Researcher: The target is a DUF6894 domain-containing protein from Methylobacterium.

Target sequence: MAERYYFRLSSDGETIEDEVGVLAASIAQAEAEALVLIEEFRRAGELPDAGEGWRMEIHDGAGTVLRTLRLS

Starting nanobody, numbered sequentially along the chain: QVQLVESGGGLVQAGGSLKVSCAASGRTNSRLAMAWFRQAPGKEREFVSGISFFGKEYYADSVKGRFTISRDNTKNTVSLQMDSLKPEDTAVYYCAASSSLRLGYRDLDYYRYWGQGTQVTVSS

Predicted structure:
Amino acid sequence: MAERYYFRLSSDGETIEDEVGVLAASIAQAEAEALVLIEEFRRAGELPDAGEGWRMEIHDGAGTVLRTLRLS
Amino acid sequence: QVQLVESGGGLVQAGGSLKVSCAASGRTNSRLAMAWFRQAPGKEREFVSGISFFGKEYYADSVKGRFTISRDNTKNTVSLQMDSLKPEDTAVYYCAASSSLRLGYRDLDYYRYWGQGTQVTVSS
Repeated sequence: MAERYYFRLSSDGETIEDEVGVLAASIAQAEAEALVLIEEFRRAGELPDAGEGWRMEIHDGAGTVLRTLRLS
Repeated sequence: QVQLVESGGGLVQAGGSLKVSCAASGRTNSRLAMAWFRQAPGKEREFVSGISFFGKEYYADSVKGRFTISRDNTKNTVSLQMDSLKPEDTAVYYCAASSSLRLGYRDLDYYRYWGQGTQVTVSS
């Protein structure tokens, strides 16, 4: 059964919340979609400078963090 | 929810300058992608300038070199400095914001949150 997973970019004291999320059959599929998104941002020059400590968190609708991905 | 409030519009002579500002308010500490659009009477709303989540700036070709976008991350405030204004710049200027981790910063449909607009009038 598909569920909606949400992305959050986070660093010390700052967040960027993704209100849209993705509909995925599993956390593994949601993670695969997050990795594609990160690569699209990288190719577009839309990632933060290296060393700023940003990470992508994948969470469920209740806010539980299920995965944490490095951006670099 | 995010509320956007524009300020700083007005009447200015051609060749002059004006700064419009937009403050985001609400209960979020989240950084937003933000942009300015404008709409002149009888025309469609068009992209003017935007700033992405990590600070990349975008400009419509018609305003490059004359307009400068900036953001104050401590207040979720975006400003548009408009120099060398022309009568063709006359429009209602709308602030827009998005919390969607997708590319498409020039597209009207990318932005979920909108201000009510501020009038900029450039006279000859």

Modeller: All the structures and outcomes here come from computed predictions, not measurements.

Researcher: What does F54→Y/Y105→E, in the nanobody's CDR2 and CDR3, do?

Modeller: Predicted binding is much weaker. Originally, F54 sits among the target's L9, I16, L47, P48 and W54, and Y105 rests against target E46. The variant has no reliable bound arrangement. A hydroxyl in a greasy patch or an acid beside E46 could each be responsible.

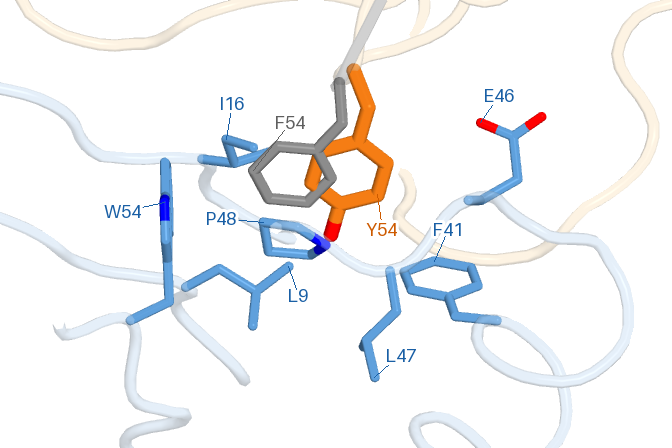
F54→Y near target L9, I16, L47, P48 and W54, with the old side chain gray, the new one orange and target residues blue. The close-ups each come from a single predicted structure, whose polar contacts are dashed; some don't hold up in repeat predictions, and the text doesn't count them.

Researcher: And S100→K, in CDR3?

Modeller: This variant is expected to be a stronger binder, and it becomes the current lead. Serine only grazes target D18 and V20, whereas lysine lies against V20, as the binder's R102 now does too. The longer chain probably adds useful surface. Its positive charge may also suit this acidic loop, though it forms no salt bridge.

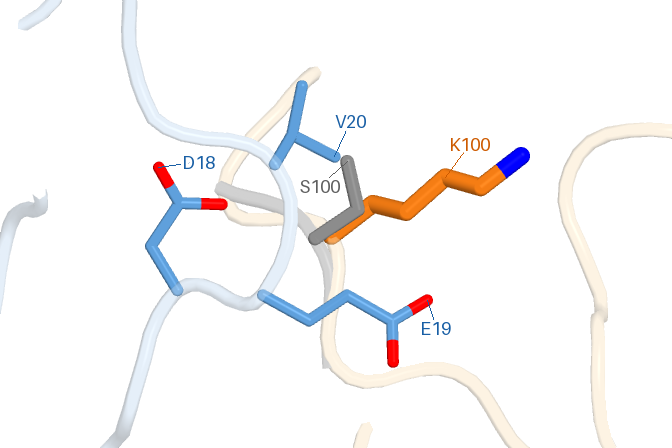
S100→K with target D18, E19 and V20.

Researcher: What about R31→N in CDR1 together with S99→N in CDR3?

Modeller: Predicted binding is weaker than the current lead's. R31 forms a salt bridge with target E14 and packs against I16 and W54. Asparagine keeps the backbone link to target T15, but offers E14 only a hydrogen bond and loses that packing. N99 meets target E19 just as serine does. The visible losses are at 31, though neither substitution is isolated.

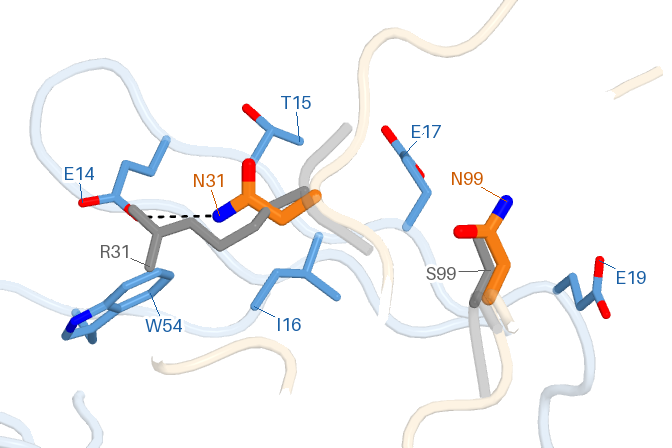
R31→N/S99→N with target E14, T15, I16, E17, E19 and W54.

Researcher: How does S99→K fare?

Modeller: Predicted binding is essentially unchanged, so the current lead keeps serine. Both residues pack against target E19 and bond to it backbone to backbone. Lysine finds no salt bridge, which suggests that merely placing a positive charge near these acids is not enough.

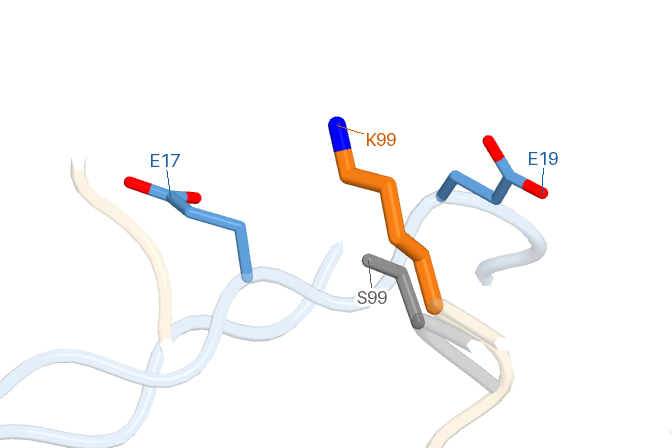
S99→K with target E17 and E19.

Researcher: What happens with R31→T/L101→F, in CDR1 and CDR3?

Modeller: Predicted binding is stronger, and both substitutions enter the current lead. F101 retains leucine's contacts with target L9, D18 and F41, including the backbone bond to D18, while trading L37 for M56. T31 keeps the backbone link to target T15 but gives up the E14 salt bridge and the packing on I16 and W54. The ring may fill its hydrophobic pocket better, but the gain belongs to the pair.

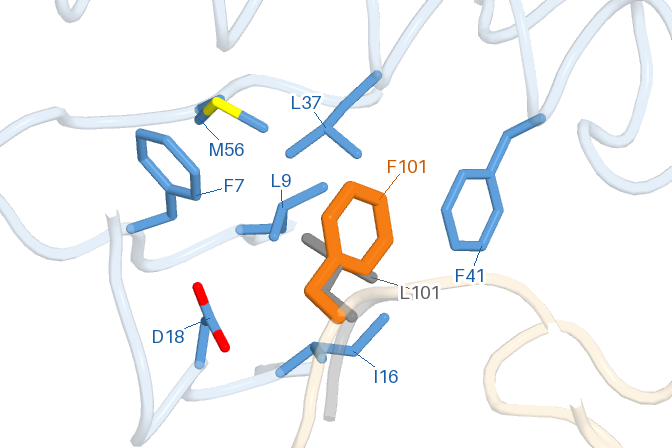
L101→F with target L9, D18, L37, F41 and M56.

Researcher: And S30→T/S99→D, in the same two loops?

Modeller: That is expected to be a much weaker binder. T30 still rests against target E17 and adds hydrogen bonds to the T15 and E17 backbone. D99, however, loses the bond that serine makes to the E17 backbone in the current lead, and brings a negative charge close to target E19. The binder's Y113 also lets go of E19. Repulsion is the likeliest explanation.

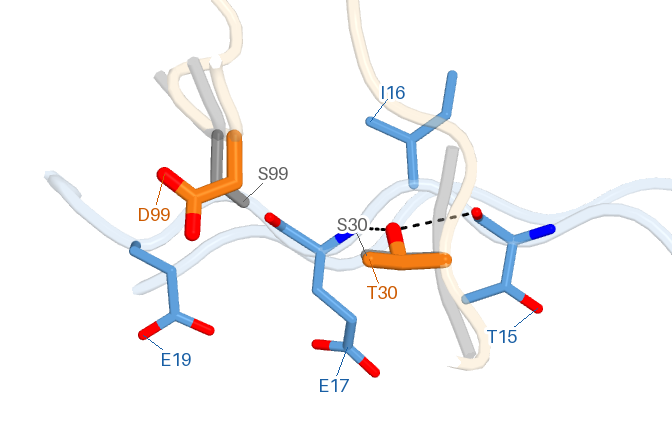
S30→T/S99→D with target T15, I16, E17 and E19.

Researcher: What comes of F101→I/R112→S, both in CDR3?

Modeller: Predicted binding is far weaker. Isoleucine keeps target L9, D18 and F41 and picks up neighbours including F7 and I16, but loses M56. R112 only brushes target E19, and serine has no lasting contact. Either a poorer pocket fit or the loss of a positive charge near an acidic surface could matter.

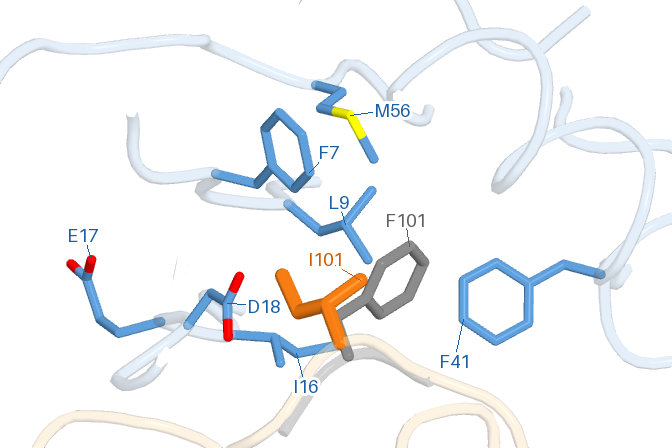
F101→I with target F7, L9, I16, D18, F41 and M56.

Researcher: How about F101→L/R102→Y, side by side in CDR3?

Modeller: The pair is expected to make a much weaker binder. Leucine touches target F7 and L37 instead of M56. R102 makes a salt bridge with target D18, bonds to the G21 backbone and lies against L37; tyrosine loses all that and only skims F41. Since an earlier lead carries leucine at 101, the tyrosine is the more suspect.

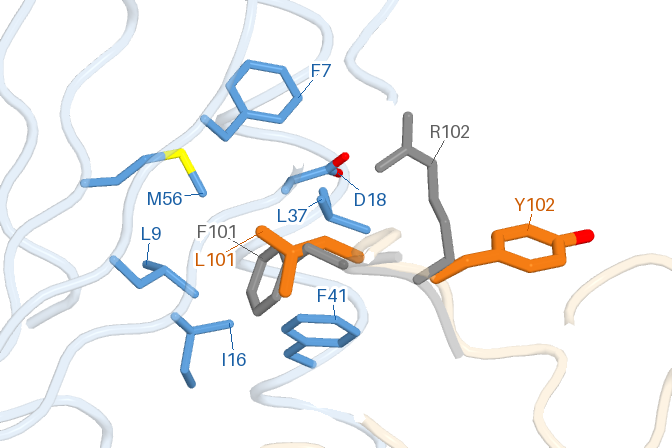
F101→L/R102→Y with target F7, L9, D18, L37, F41 and M56.

Researcher: What does F101→R do?

Modeller: Predicted binding is much weaker. Phenylalanine nestles against target L9, F41 and M56, while the arginine variant cannot be placed with confidence. Although target D18 is nearby, burying a charge among these hydrophobic side chains is probably too costly.

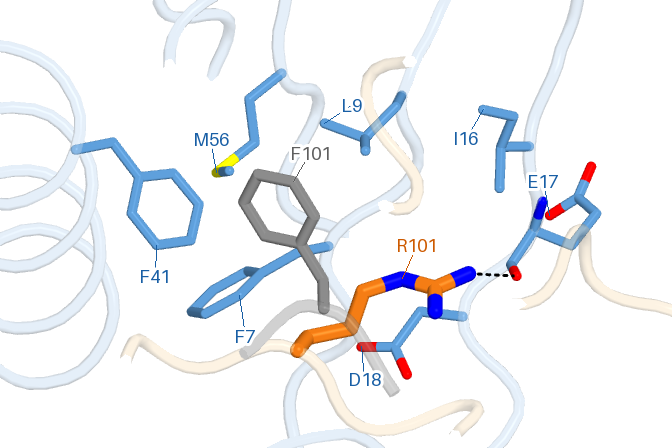
F101→R with target L9, D18, F41 and M56.

Researcher: And S52→W in CDR2 with S99→A in CDR3?

Modeller: Here the nanobody is expected to be a far weaker binder. S52 trades its hydrogen bond to target E46 for tryptophan packing against F41 and E46. The binder's F54 loses touch with both, and Y105 with E46, which suggests crowding. A99 holds on to target E19 but has no hydroxyl for the E17 backbone, so both substitutions may contribute.

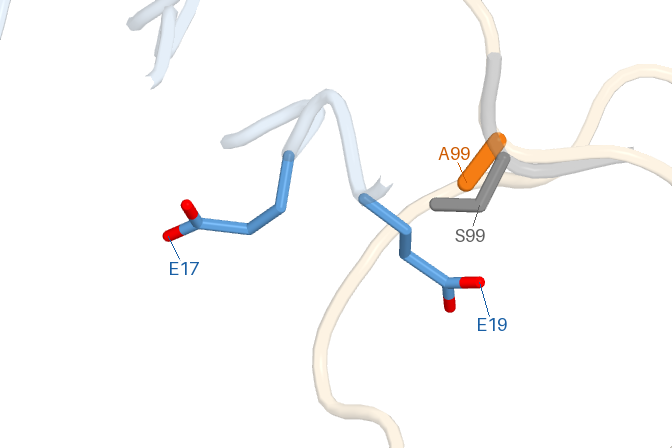
S99→A with target E17 and E19.

Researcher: What about K56→V in CDR2 with Y113→F in CDR3?

Modeller: Predicted binding is weaker. Valine still touches target E46 but lacks lysine's hydrogen bond to the A44 backbone. Phenylalanine loses tyrosine's bond to target E19 and has no persistent contact. The binder's S99 gains a bond to E19, apparently too little to offset the polar groups removed.

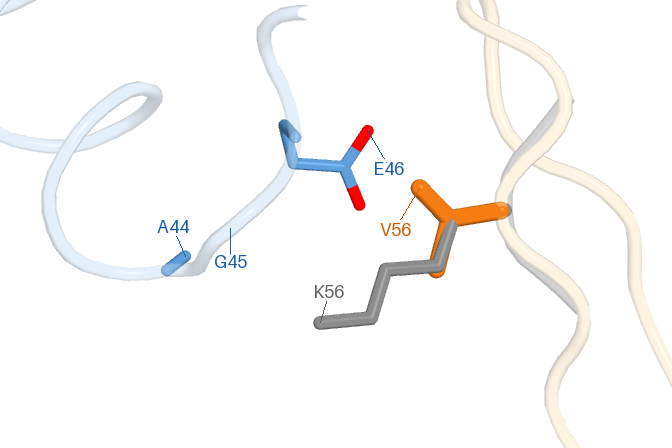
K56→V with target A44, G45 and E46.

Researcher: How does R102→Y fare alone?

Modeller: It is expected to be a much weaker binder, so this substitution is damaging even with F101 in place. Again, arginine's contacts with target D18, G21 and L37 give way to a glancing touch on F41. The site appears to need a long, positively charged hydrogen bond donor.

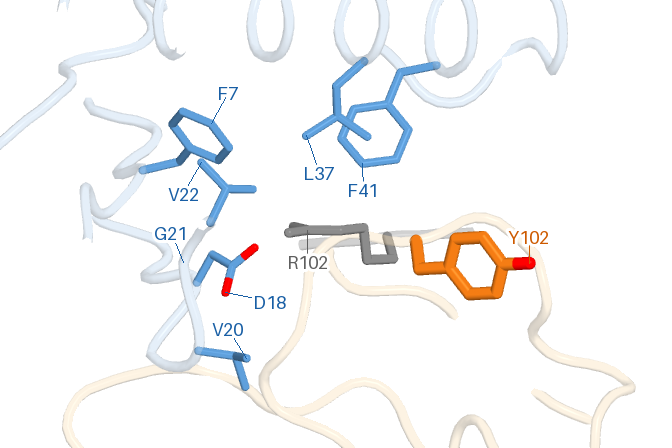
R102→Y with target D18, G21, L37 and F41.

Researcher: What is the effect of F101→V/Y105→W, within CDR3?

Modeller: Predicted binding is weaker. Valine keeps target L9, D18 and F41, and touches F7 in place of M56. Tryptophan retains tyrosine's packing against target E46, adds a hydrogen bond to it and reaches F41. Those additions may partly offset a less well filled pocket, but the two effects cannot be separated.

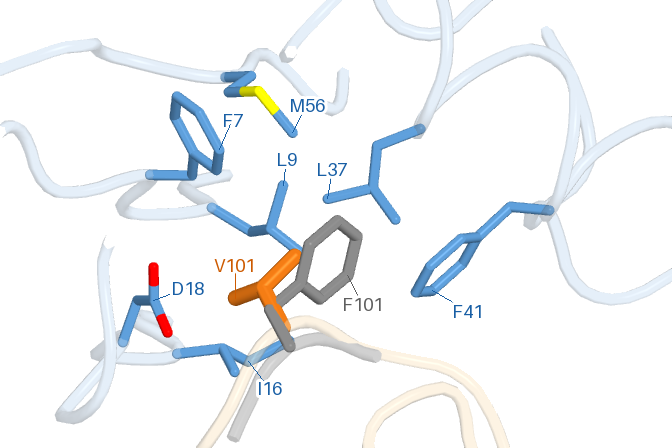
F101→V with target F7, L9, D18, F41 and M56.

Researcher: And F101→M?

Modeller: Methionine gives much weaker predicted binding. It keeps target L9, D18 and F41 and spreads to others including F7, I16 and L37, yet misses M56, while the binder's R102 loses L37. The contacts alone do not explain so large a drop. A rigid ring may simply fit better than a flexible chain.

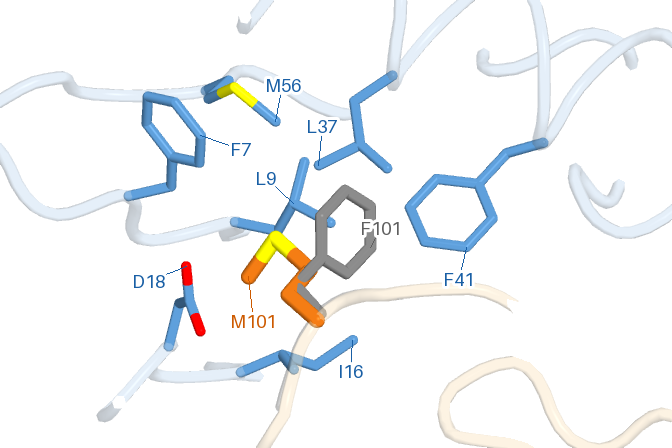
F101→M with target F7, L9, I16, L37, F41 and M56.

Researcher: What happens with F54→D, in CDR2?

Modeller: The variant is expected to be a far weaker binder. In the current lead, F54 packs against target I16, F41, E46, L47, P48 and W54; with aspartate, no dependable complex emerges. A small acid probably suits neither the hydrophobic patch nor the neighbouring E46.

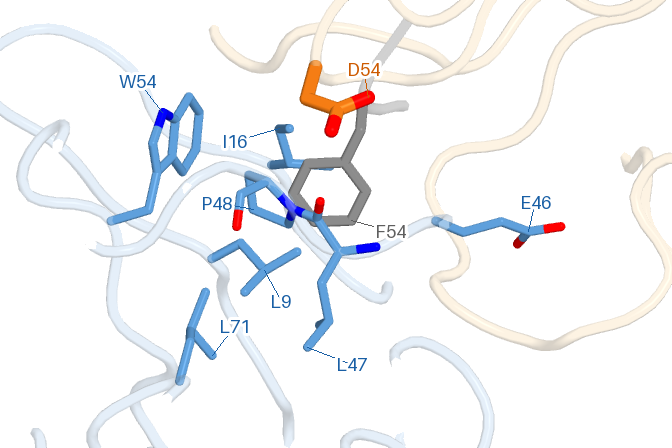
F54→D with target I16, E46, L47, P48 and W54.

Researcher: What about F101→S?

Modeller: Predicted binding is much weaker. Serine bonds to the target's F7 backbone and still touches L9, but loses F41, M56 and the backbone bond to D18. A small polar residue presumably leaves the pocket largely empty.

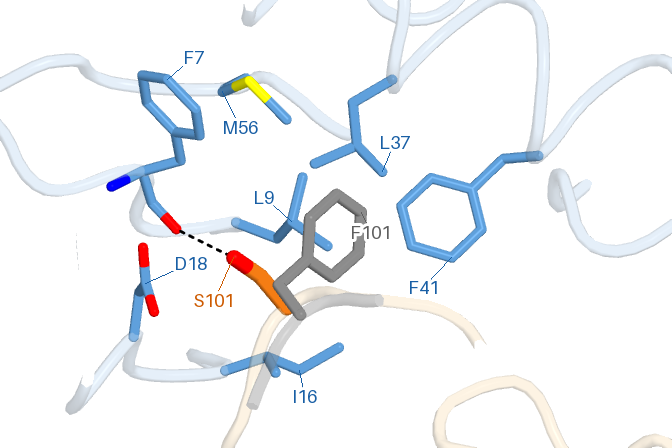
F101→S with target F7, L9, D18, F41 and M56.

Researcher: And L103→Y, in CDR3?

Modeller: It is expected to make a much weaker binder. Leucine lies against E40, F41 and A44 on the target's helix. Tyrosine keeps F41 and A44 but swaps E40 for E46, which the binder's Y105 stops touching. The larger ring may fit the helix poorly and crowd its neighbour.

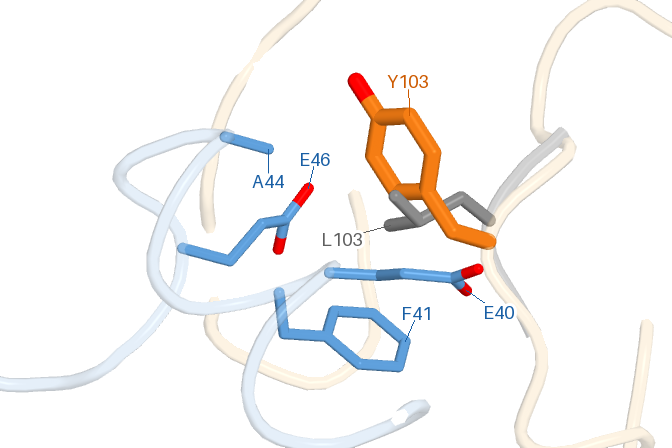
L103→Y with target E40, F41, A44 and E46.

Researcher: Which design is best overall?

Modeller: The one carrying R31→T/S100→K/L101→F. Its modelled interface is confident, and predicted binding is much stronger than the starting nanobody's.

Final sequence: QVQLVESGGGLVQAGGSLKVSCAASGRTNSTLAMAWFRQAPGKEREFVSGISFFGKEYYADSVKGRFTISRDNTKNTVSLQMDSLKPEDTAVYYCAASSKFRLGYRDLDYYRYWGQGTQVTVSS

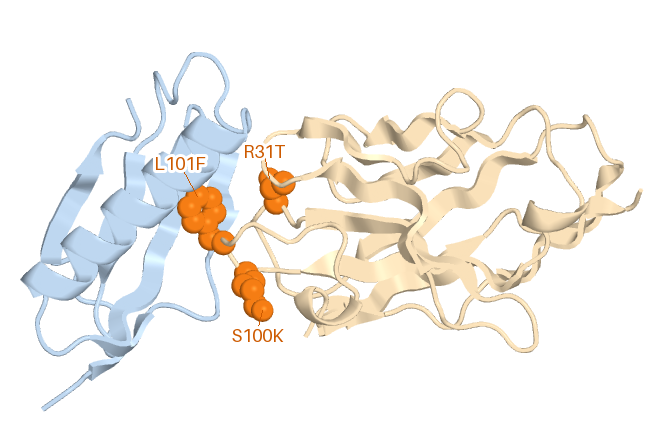
The whole final complex, with the target pale blue, the binder pale orange and side chains that differ from the start as orange spheres.

Researcher: What does this target want from a binder?

Modeller: The predictions favor hydrophobic anchors surrounded by well placed polar groups. Phenylalanine at binder position 101 fits against target L9, F41 and M56, another at 54 covers I16, L47, P48 and W54, and leucine at 103 suits the helix.

Along the target's acidic loop, they favor arginine at binder position 102 for D18 and lysine at 100 against V20. Position 99 accepts serine, or lysine in an earlier lead. The binder's S52, K56, Y58 and Y105 gather around target E46, and Y113 bonds to E19, though these contributions are not isolated. Position 31 can do without its salt bridge, at least alongside F101.

The predictions argue against charged or small polar residues at the hydrophobic anchors, tyrosine at 102 or 103, and, less certainly, bulk at 52 or acids facing target E19 and E46. Touching more of the target does not by itself improve predicted binding; matching each site's shape and charge appears to matter more.